# A nanobody against the helix and loop of a PepSY domain

The surface this nanobody covered had two parts: one face of a helix, lined with both small and long polar residues, and a neighbouring loop with acidic side chains and exposed backbone. Both belonged to a PepSY domain-containing protein from unclassified Candidatus Bathyarchaeota.

Target sequence: MTQKSLADSVERERSQAEAGAREFIKQKHSRVERIFLRTVYRERNTWVLHGEVQFKRAYFFGAERSFRLQINPETGEVASYEEHAVSRRNEVK

Starting nanobody: EVQLVESGGGVVQPGGSLRLSCVASRIGYRLKVMAWYRQTPGNQRDWLATIFPDGYTAYADSVKGRFTVSRDNAKNTVYLQMNSLRPEDTALYYCRDQLTGYWGQGTLVTVSS

A model of the two together, with the target as the first chain:
């Protein structure tokens, strides 16, 4: 197996993990406007994805949340999910 | 509430074939990343195969070359084609939504002479 062939395989896994993450977030939330994948890397037997989800115009603050997902690249299973409120730096001055 | 429903299990001779199907109980629930598992009378549910929305598939070594997972997006259905069946393939077979964790109730496959 060449280095290029291995790199193609890893890129396919990454693309599928990214797609799975986007679909998971859309299923989890009903008013998703945009999903940002900030950091995507492989940690041994899982893909770890950090990102932010923005919701369609929310009536109140909290229209954005950050998340961390882990996906098993072999089985496609979402192994873990965490979601947190986002604090905006320029919100208070 | 969503429930996955497997069908197509039965009794078959060694070397025979069966095709299992998996659908969602709720119309409008789109099957995305779907997998097949089986459970033998000893316990653990073993992962067998996964099919992704784009048609990419992955298999456990124990079933490579004998089992084929497929999907029909128009029918919102996932299939498991099982060929060259052996007595050790006797198990309860489940489909699972890999994103939500929903399981079906299983369909029994018995391989015996």
């Amino acid at each position: 197996m060449t280095q290029k062939s291995l790199a193609d395989s890893v890129e396919r896994e990454r693309s599928q993990a990214e797609a799975g993450a986007r679909e998971f977030i859309k299923q989890k939330h009903s008013r998703v406007e945009r999903i940002f994948l900030r950091t995507v890397y492989r940690e041994r037997n899982t893909w770890v994805l950090h990102g932010e989800v923005q919701f369609k115009r929310a009536y109140f603050f909290g229209a954005e949340r950050s998340f961390r997902l882990q996906i098993n690249p072999e089985t496609g299973e979402v192994a873990s999910y965490e979601e947190h409120a986002v604090s905006r730096r320029n919100e208070v001055k | 509430e969503v429930q996955l429903v497997e069908s197509g299990g039965g009794v078959v001779q060694p070397g025979g074939s069966l095709r299992l199907s998996c659908v969602a109980s709720r119309i409008g629930y789109r099957l995305k990343v779907m997998a097949w598992y089986r459970q033998t009378p000893g316990n653990q549910r073993d992962w067998l195969a996964t099919i992704f929305p784009d048609g990419y598939t992955a298999y456990a070594d124990s079933v490579k070359g004998r089992f084929t997972v497929s999907r029909d997006n128009a029918k919102n259905t996932v299939y498991l084609q099982m060929n060259s069946l052996r007595p050790e393939d006797t198990a309860l077979y489940y489909c699972r939504d890999q994103l939500t964790g929903y399981w079906g109730q299983g369909t029994l496959v018995t391989v015996s002479s």

All structures and binding effects described here came from computation, not from measurement. Residues are numbered sequentially along each chain, without an antibody numbering scheme.

At the start, the binder's K32, Y56 and L99 met the target helix, while its V33, W47, T50, R96 and Q98 met the target loop. The binder's F52 touched both. In each trial, a script made one or more swaps in the incumbent, meaning the best design so far.

## CDR3 across the loop and helix

The first trial was R96G. The binder's R96, in CDR3, lay against the target's E77 and formed a salt bridge with it. Computed binding went down sharply, and the variant could not be placed reliably on the target. Glycine has no side chain, so the likely cost was the loss of both the charge pair and the packing around it.

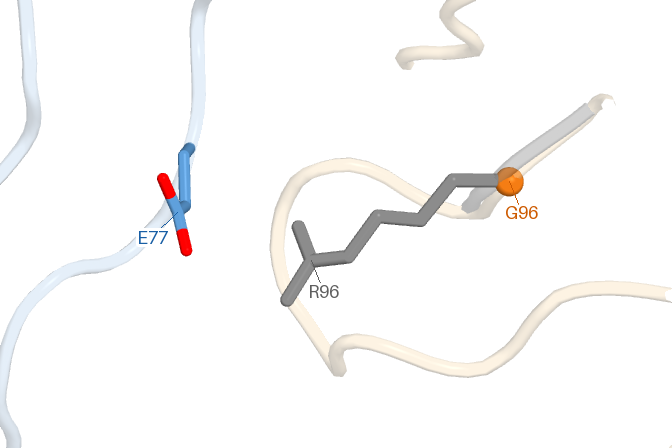
R96G beside target E77, overlaid on the earlier pose, with the old side chain in gray, the new residue in orange and the target's residues in blue. These views use one predicted model apiece and draw its polar contacts as dashes; a bond that most other predictions lack is treated as absent in the text.

R96Y replaced the same arginine, the partner of target E77, with a large aromatic residue. This was predicted to be very damaging, and no dependable pose emerged. Taken with the glycine result, it suggested that bulk could not stand in for a long, positively charged side chain.

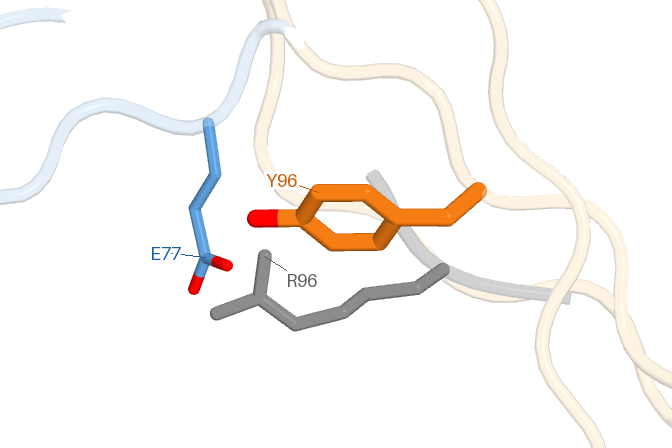
The R96Y swap next to target E77.

Next came L99E, at a CDR3 leucine that rested on G20 and E23 of the target helix. The swap was predicted to impair binding severely, so the starting design remained the incumbent. The variant's position was uncertain, but the chemistry offered a reason. A helix glycine leaves a shallow hollow that leucine can cover, whereas glutamate would bring a negative charge there, right beside E23.

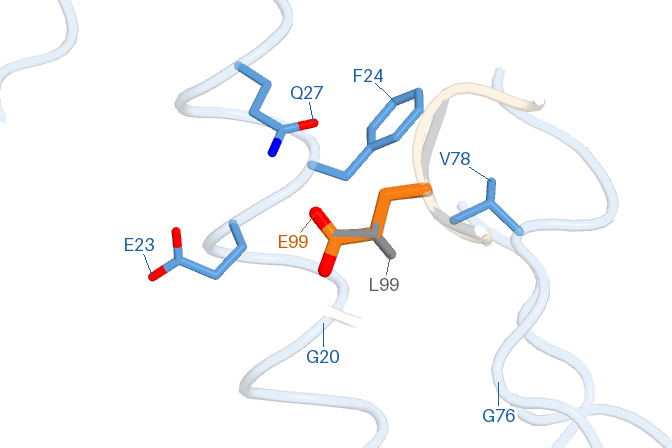
L99E laid onto the earlier pose, among target G20, E23, F24, Q27, G76 and V78.

## Around the target's G76

The binder's F52, in CDR2, spanned the helix and loop by touching target Q16 and G76. With F52M, computed binding fell steeply, and the model settled on no clear arrangement. Methionine is also hydrophobic, but its flexible chain probably could not reproduce the broad, rigid face of the ring.

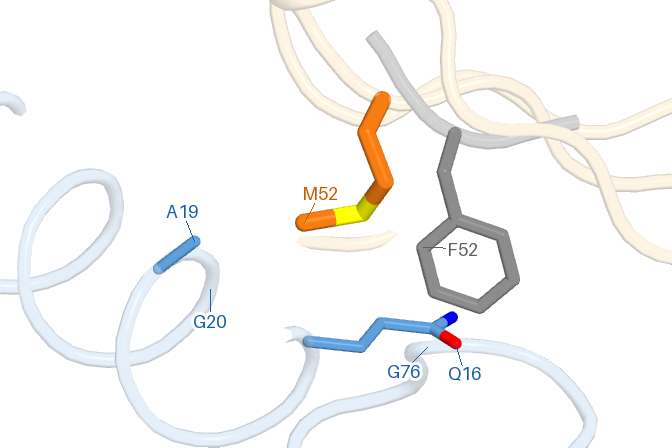
F52M with target Q16, A19, G20 and G76.

V33Q changed a CDR1 valine that sat against target G76. It was predicted to be highly advantageous, and the variant became the incumbent. Q33 kept the contact with G76 and added a hydrogen bond to its backbone. Glycine leaves its backbone unusually accessible, and glutamine apparently had the reach and the polar tip to use it, which valine lacked.

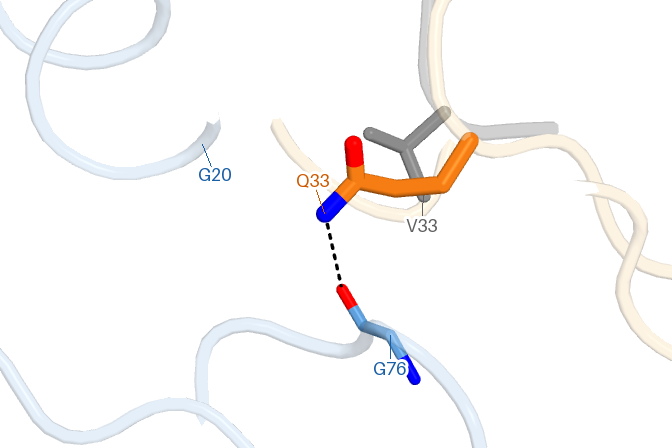
V33Q with target G20 and G76.

## CDR2 from the helix face to the loop

The following trial paired two CDR2 swaps, Y56H/A58S. In the incumbent, Y56 leaned on target R12 and A58 on target E74. Together the swaps were predicted to improve binding, and both were carried forward.

H56 still lay against R12, while S58 kept touching E74 and gained a hydrogen bond to its backbone. Elsewhere, the binder's Y37 picked up a hydrogen bond to target E77, and its Q33 and R96 lost their close packing on G76 and E77, respectively. The serine's new bond was a plausible contributor, but neither swap was tested alone, so the credit belonged to the pair.

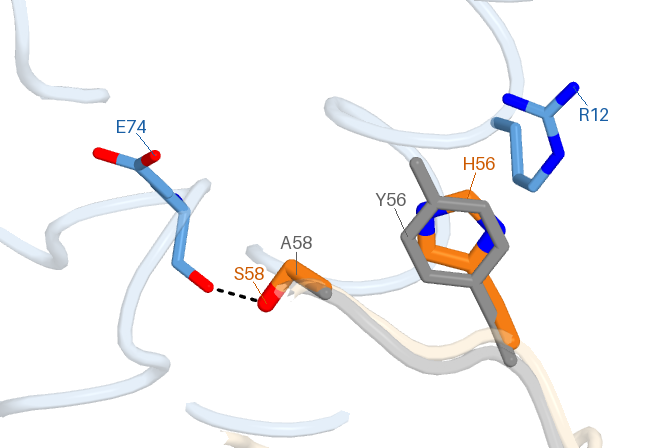
Y56H/A58S with target R12 and E74.

P53I altered a CDR2 proline that had no consistent contact with the target. Computed binding went up, making this the new incumbent. I53 settled against A19 and E23 on the target helix. The binder's H56 also gained a hydrogen bond to R12 and its R96 packed against E77 again, although the Y37 bond to E77 and the packing of S58 on E74 disappeared. Isoleucine probably helped by covering the alanine methyl group and the nonpolar stem of the glutamate. Removing proline may also have let CDR2 adjust.

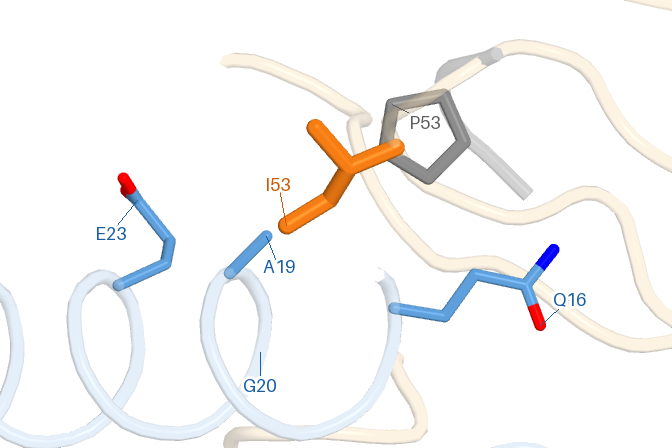
P53I facing target Q16, A19, G20 and E23.

T50R put a long, charged residue in place of a CDR2 threonine that nestled against target T75 and hydrogen-bonded to its backbone. The prediction was a large drop in binding, with no trustworthy pose. An acidic loop might seem to invite arginine, but this position was probably too close to the target backbone to hold it.

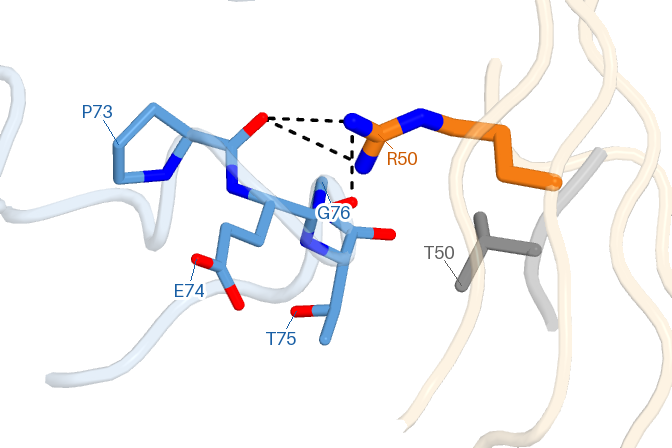
T50R beside target P73, E74, T75 and G76.

S58N exchanged the binder serine that bonded to the backbone of target E74 for a somewhat larger polar residue. It was predicted to be tolerated, with binding about unchanged, and the incumbent kept its serine. N58 hydrogen-bonded to the backbone of both P73 and E74. The added bond brought no evident gain, perhaps because burying and ordering a larger polar group offset it.

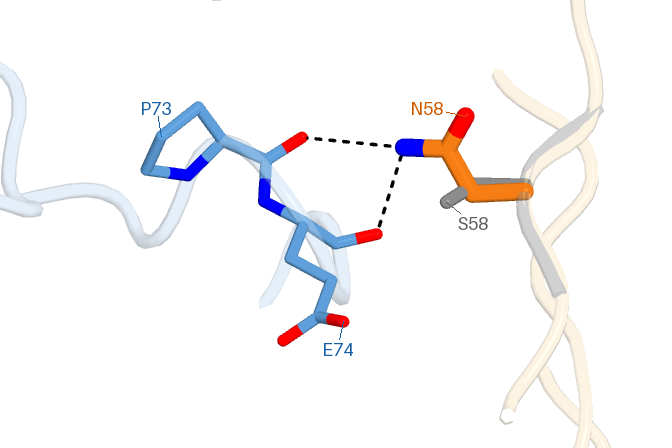
S58N with target P73 and E74.

H56E replaced the binder histidine that by now hydrogen-bonded to target R12 and rested against both R12 and Q16. This swap was predicted to impair binding and was not kept. E56 still touched R12, but the hydrogen bond and the Q16 contact were gone, and no salt bridge formed. The ring's fit seemed to be worth more than an opposite charge placed near the arginine.

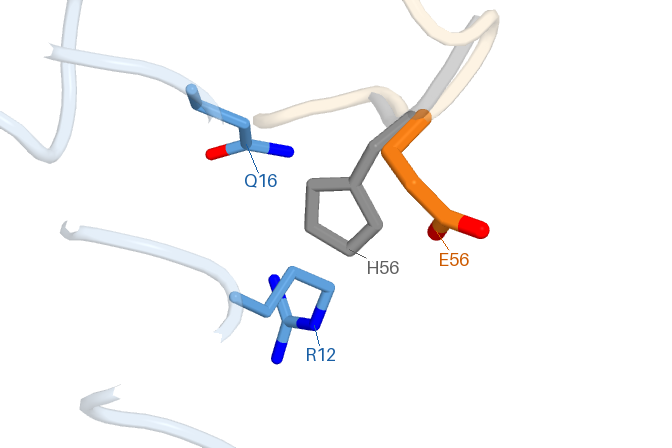
H56E with target R12 and Q16.

With S58V, a branched, nonpolar side chain took the place of the serine bonded to the target's E74 backbone. Computed binding dropped a long way. V58 only grazed E74, the binder's W47 lost its contact with that residue, and its D54 stopped packing against and hydrogen-bonding to target Q16. Since alanine had served here earlier without a hydroxyl, valine's branched bulk probably added to the harm by nudging CDR2 out of place.

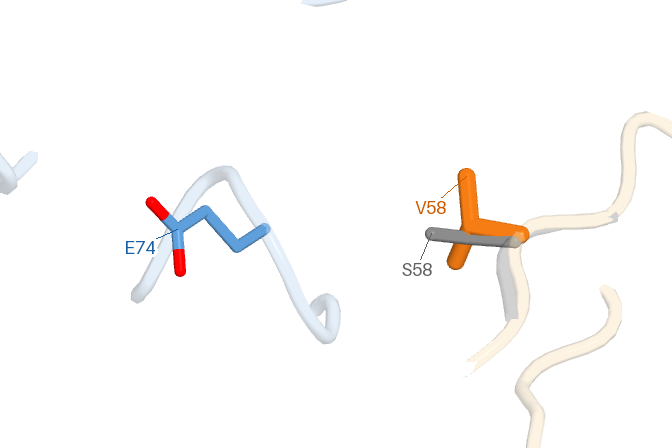
S58V next to target E74.

## The seam between helix and loop

F52I returned to the binder's aromatic ring lying across target Q16 and G76. It was predicted to be strongly damaging, and the variant had no well-defined position on the target. Isoleucine and methionine had now both fallen short, which suggested that the site depended on phenylalanine's flat shape as well as its hydrophobicity.

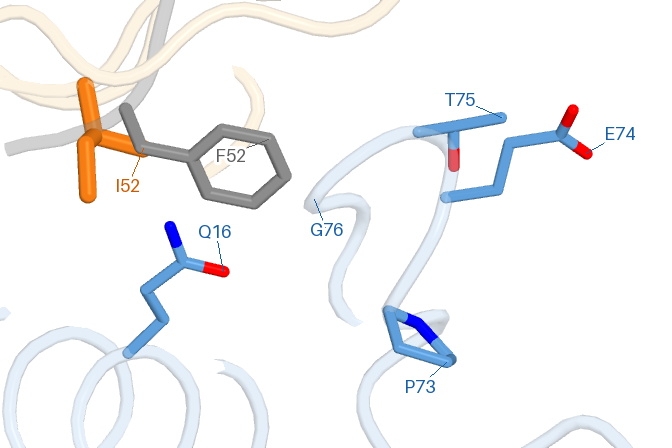
F52I superimposed on the earlier pose, with target Q16 and P73 through G76.

Q33D shortened the binder glutamine that hydrogen-bonded to the backbone of target G76 and gave it a negative charge. Predicted binding went down heavily, leaving no reliable structure to inspect. Aspartate normally cannot donate a side-chain hydrogen bond, and its charge may have been unwelcome so near the target's backbone oxygens and acidic residues.

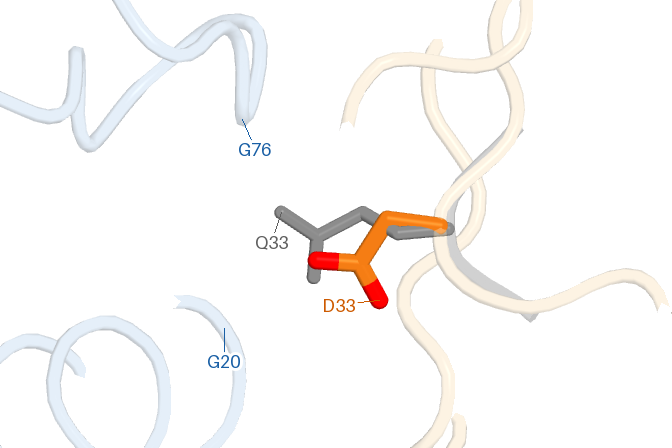
Q33D placed on the earlier pose, near target G20 and G76.

R96K/L99D changed two CDR3 residues at once: the arginine paired with target E77 and the leucine covering target G20 and E23. The combination was predicted to impair binding greatly, and its pose was unresolved. Aspartate at 99 may have repeated the trouble seen with glutamate. Lysine kept the positive charge at 96, but this trial could not show whether it would have been an adequate substitute on its own.

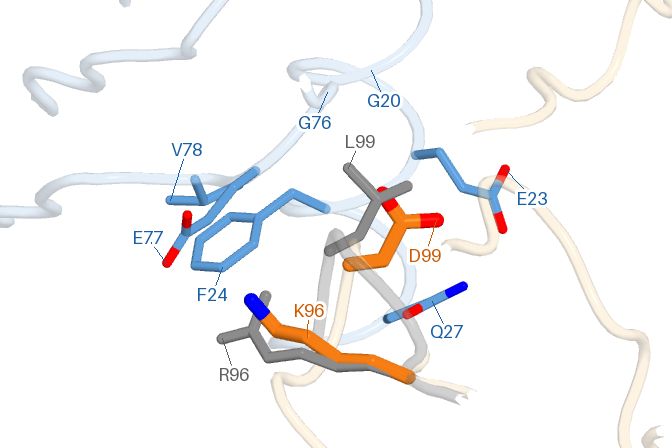
R96K/L99D overlaid on the earlier pose, with target residues including G20, E23 and E77.

## Along the target loop's backbone

Q98K altered a CDR3 glutamine that lay along target G76 and E77 and hydrogen-bonded to the backbone of T75. Its own backbone also bonded to that of target V78. Computed binding declined sharply. K98 stayed against G76 and E77 and even formed a salt bridge with E77, but the bonds to T75 and V78 vanished, and the binder's R96 no longer packed on E77. A new charge pair with a glutamate that already had a partner was apparently poor compensation for the backbone bonds.

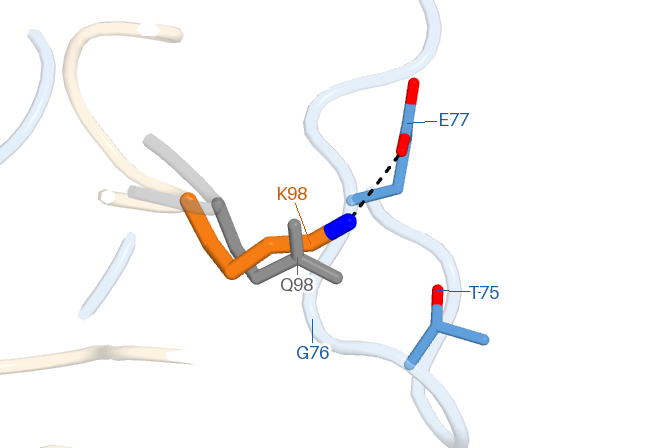
Q98K with target T75, G76 and E77.

In T50Y/D54T, the binder gave up the threonine that gripped target T75 and its backbone, along with the aspartate that touched and hydrogen-bonded to target Q16. These swaps were predicted to be severely damaging, and no convincing complex was obtained. Tyrosine may have crowded position 50, as suspected for arginine, though its effect could not be separated from the change at 54.

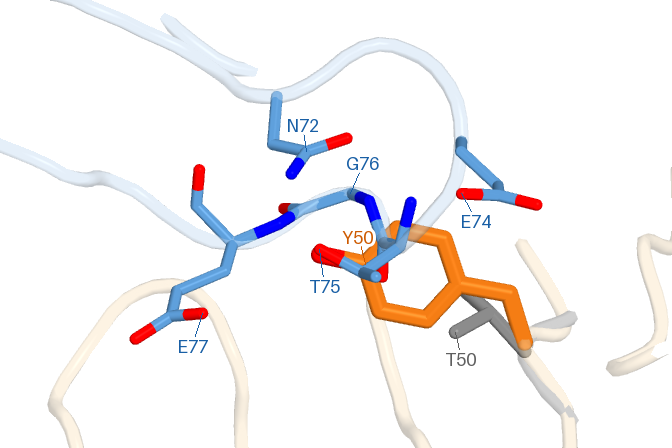
T50Y laid onto the earlier pose, with target N72 and E74 through E77.

S58D introduced an acid where the binder's serine bonded to the backbone of target E74. Computed binding went far down, the pose became uncertain, and the incumbent stood. The comparison with asparagine, which is nearly the same size and had been tolerated, pointed to a likely reason: aspartate offered no donor to the backbone and put a negative charge beside E74.

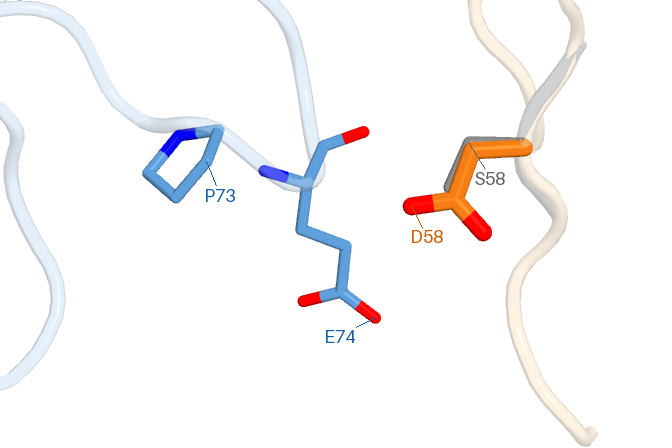
S58D set on the earlier pose, beside target P73 and E74.

## The whole interface

The best design carried V33Q/P53I/Y56H/A58S. It was predicted to bind far better than the starting nanobody, and its interface was modelled with confidence.

Final nanobody: EVQLVESGGGVVQPGGSLRLSCVASRIGYRLKQMAWYRQTPGNQRDWLATIFIDGHTSYADSVKGRFTVSRDNAKNTVYLQMNSLRPEDTALYYCRDQLTGYWGQGTLVTVSS

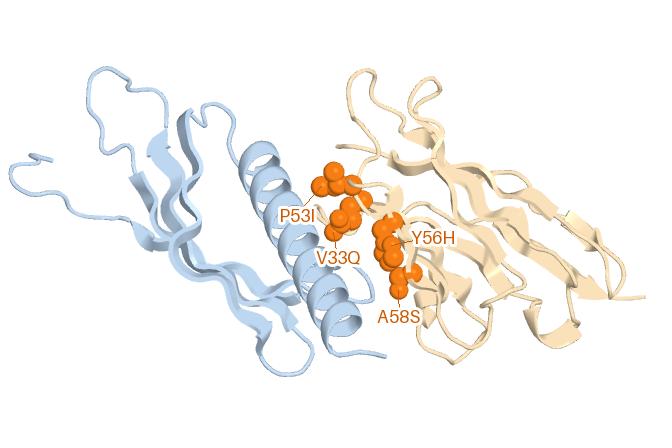
The final complex, with the target in pale blue, the binder in pale orange and the side chains that differ from the start as orange spheres.

Along the target loop, the predictions favored neutral polar side chains that could hydrogen-bond to the backbone. On the binder, that meant glutamine at 33 for G76, a compact threonine at 50 and glutamine at 98 for T75, and serine or asparagine at 58 for E74. Arginine at 96 supplied the preferred partner for the target's E77.

Against the helix, they favored well-fitted packing: phenylalanine at binder position 52 across Q16 and the loop's G76, isoleucine at 53 over A19 and E23, and leucine at 99 over G20 and E23. Histidine at 56 suited R12 and Q16 better than glutamate did. The binder's K32, W47 and D54 also made contacts, but none was tested alone.

The changes to avoid, by these predictions, were acids at binder positions 33, 56, 58 and 99, bulky residues at 50, valine at 58, and loss of the ring at 52 or the positive charge at 96. Adding positive charge at 50 or 98 was also disfavored, despite the acidic loop. In these models, the target rewarded close fit and backbone hydrogen bonds more than added charge.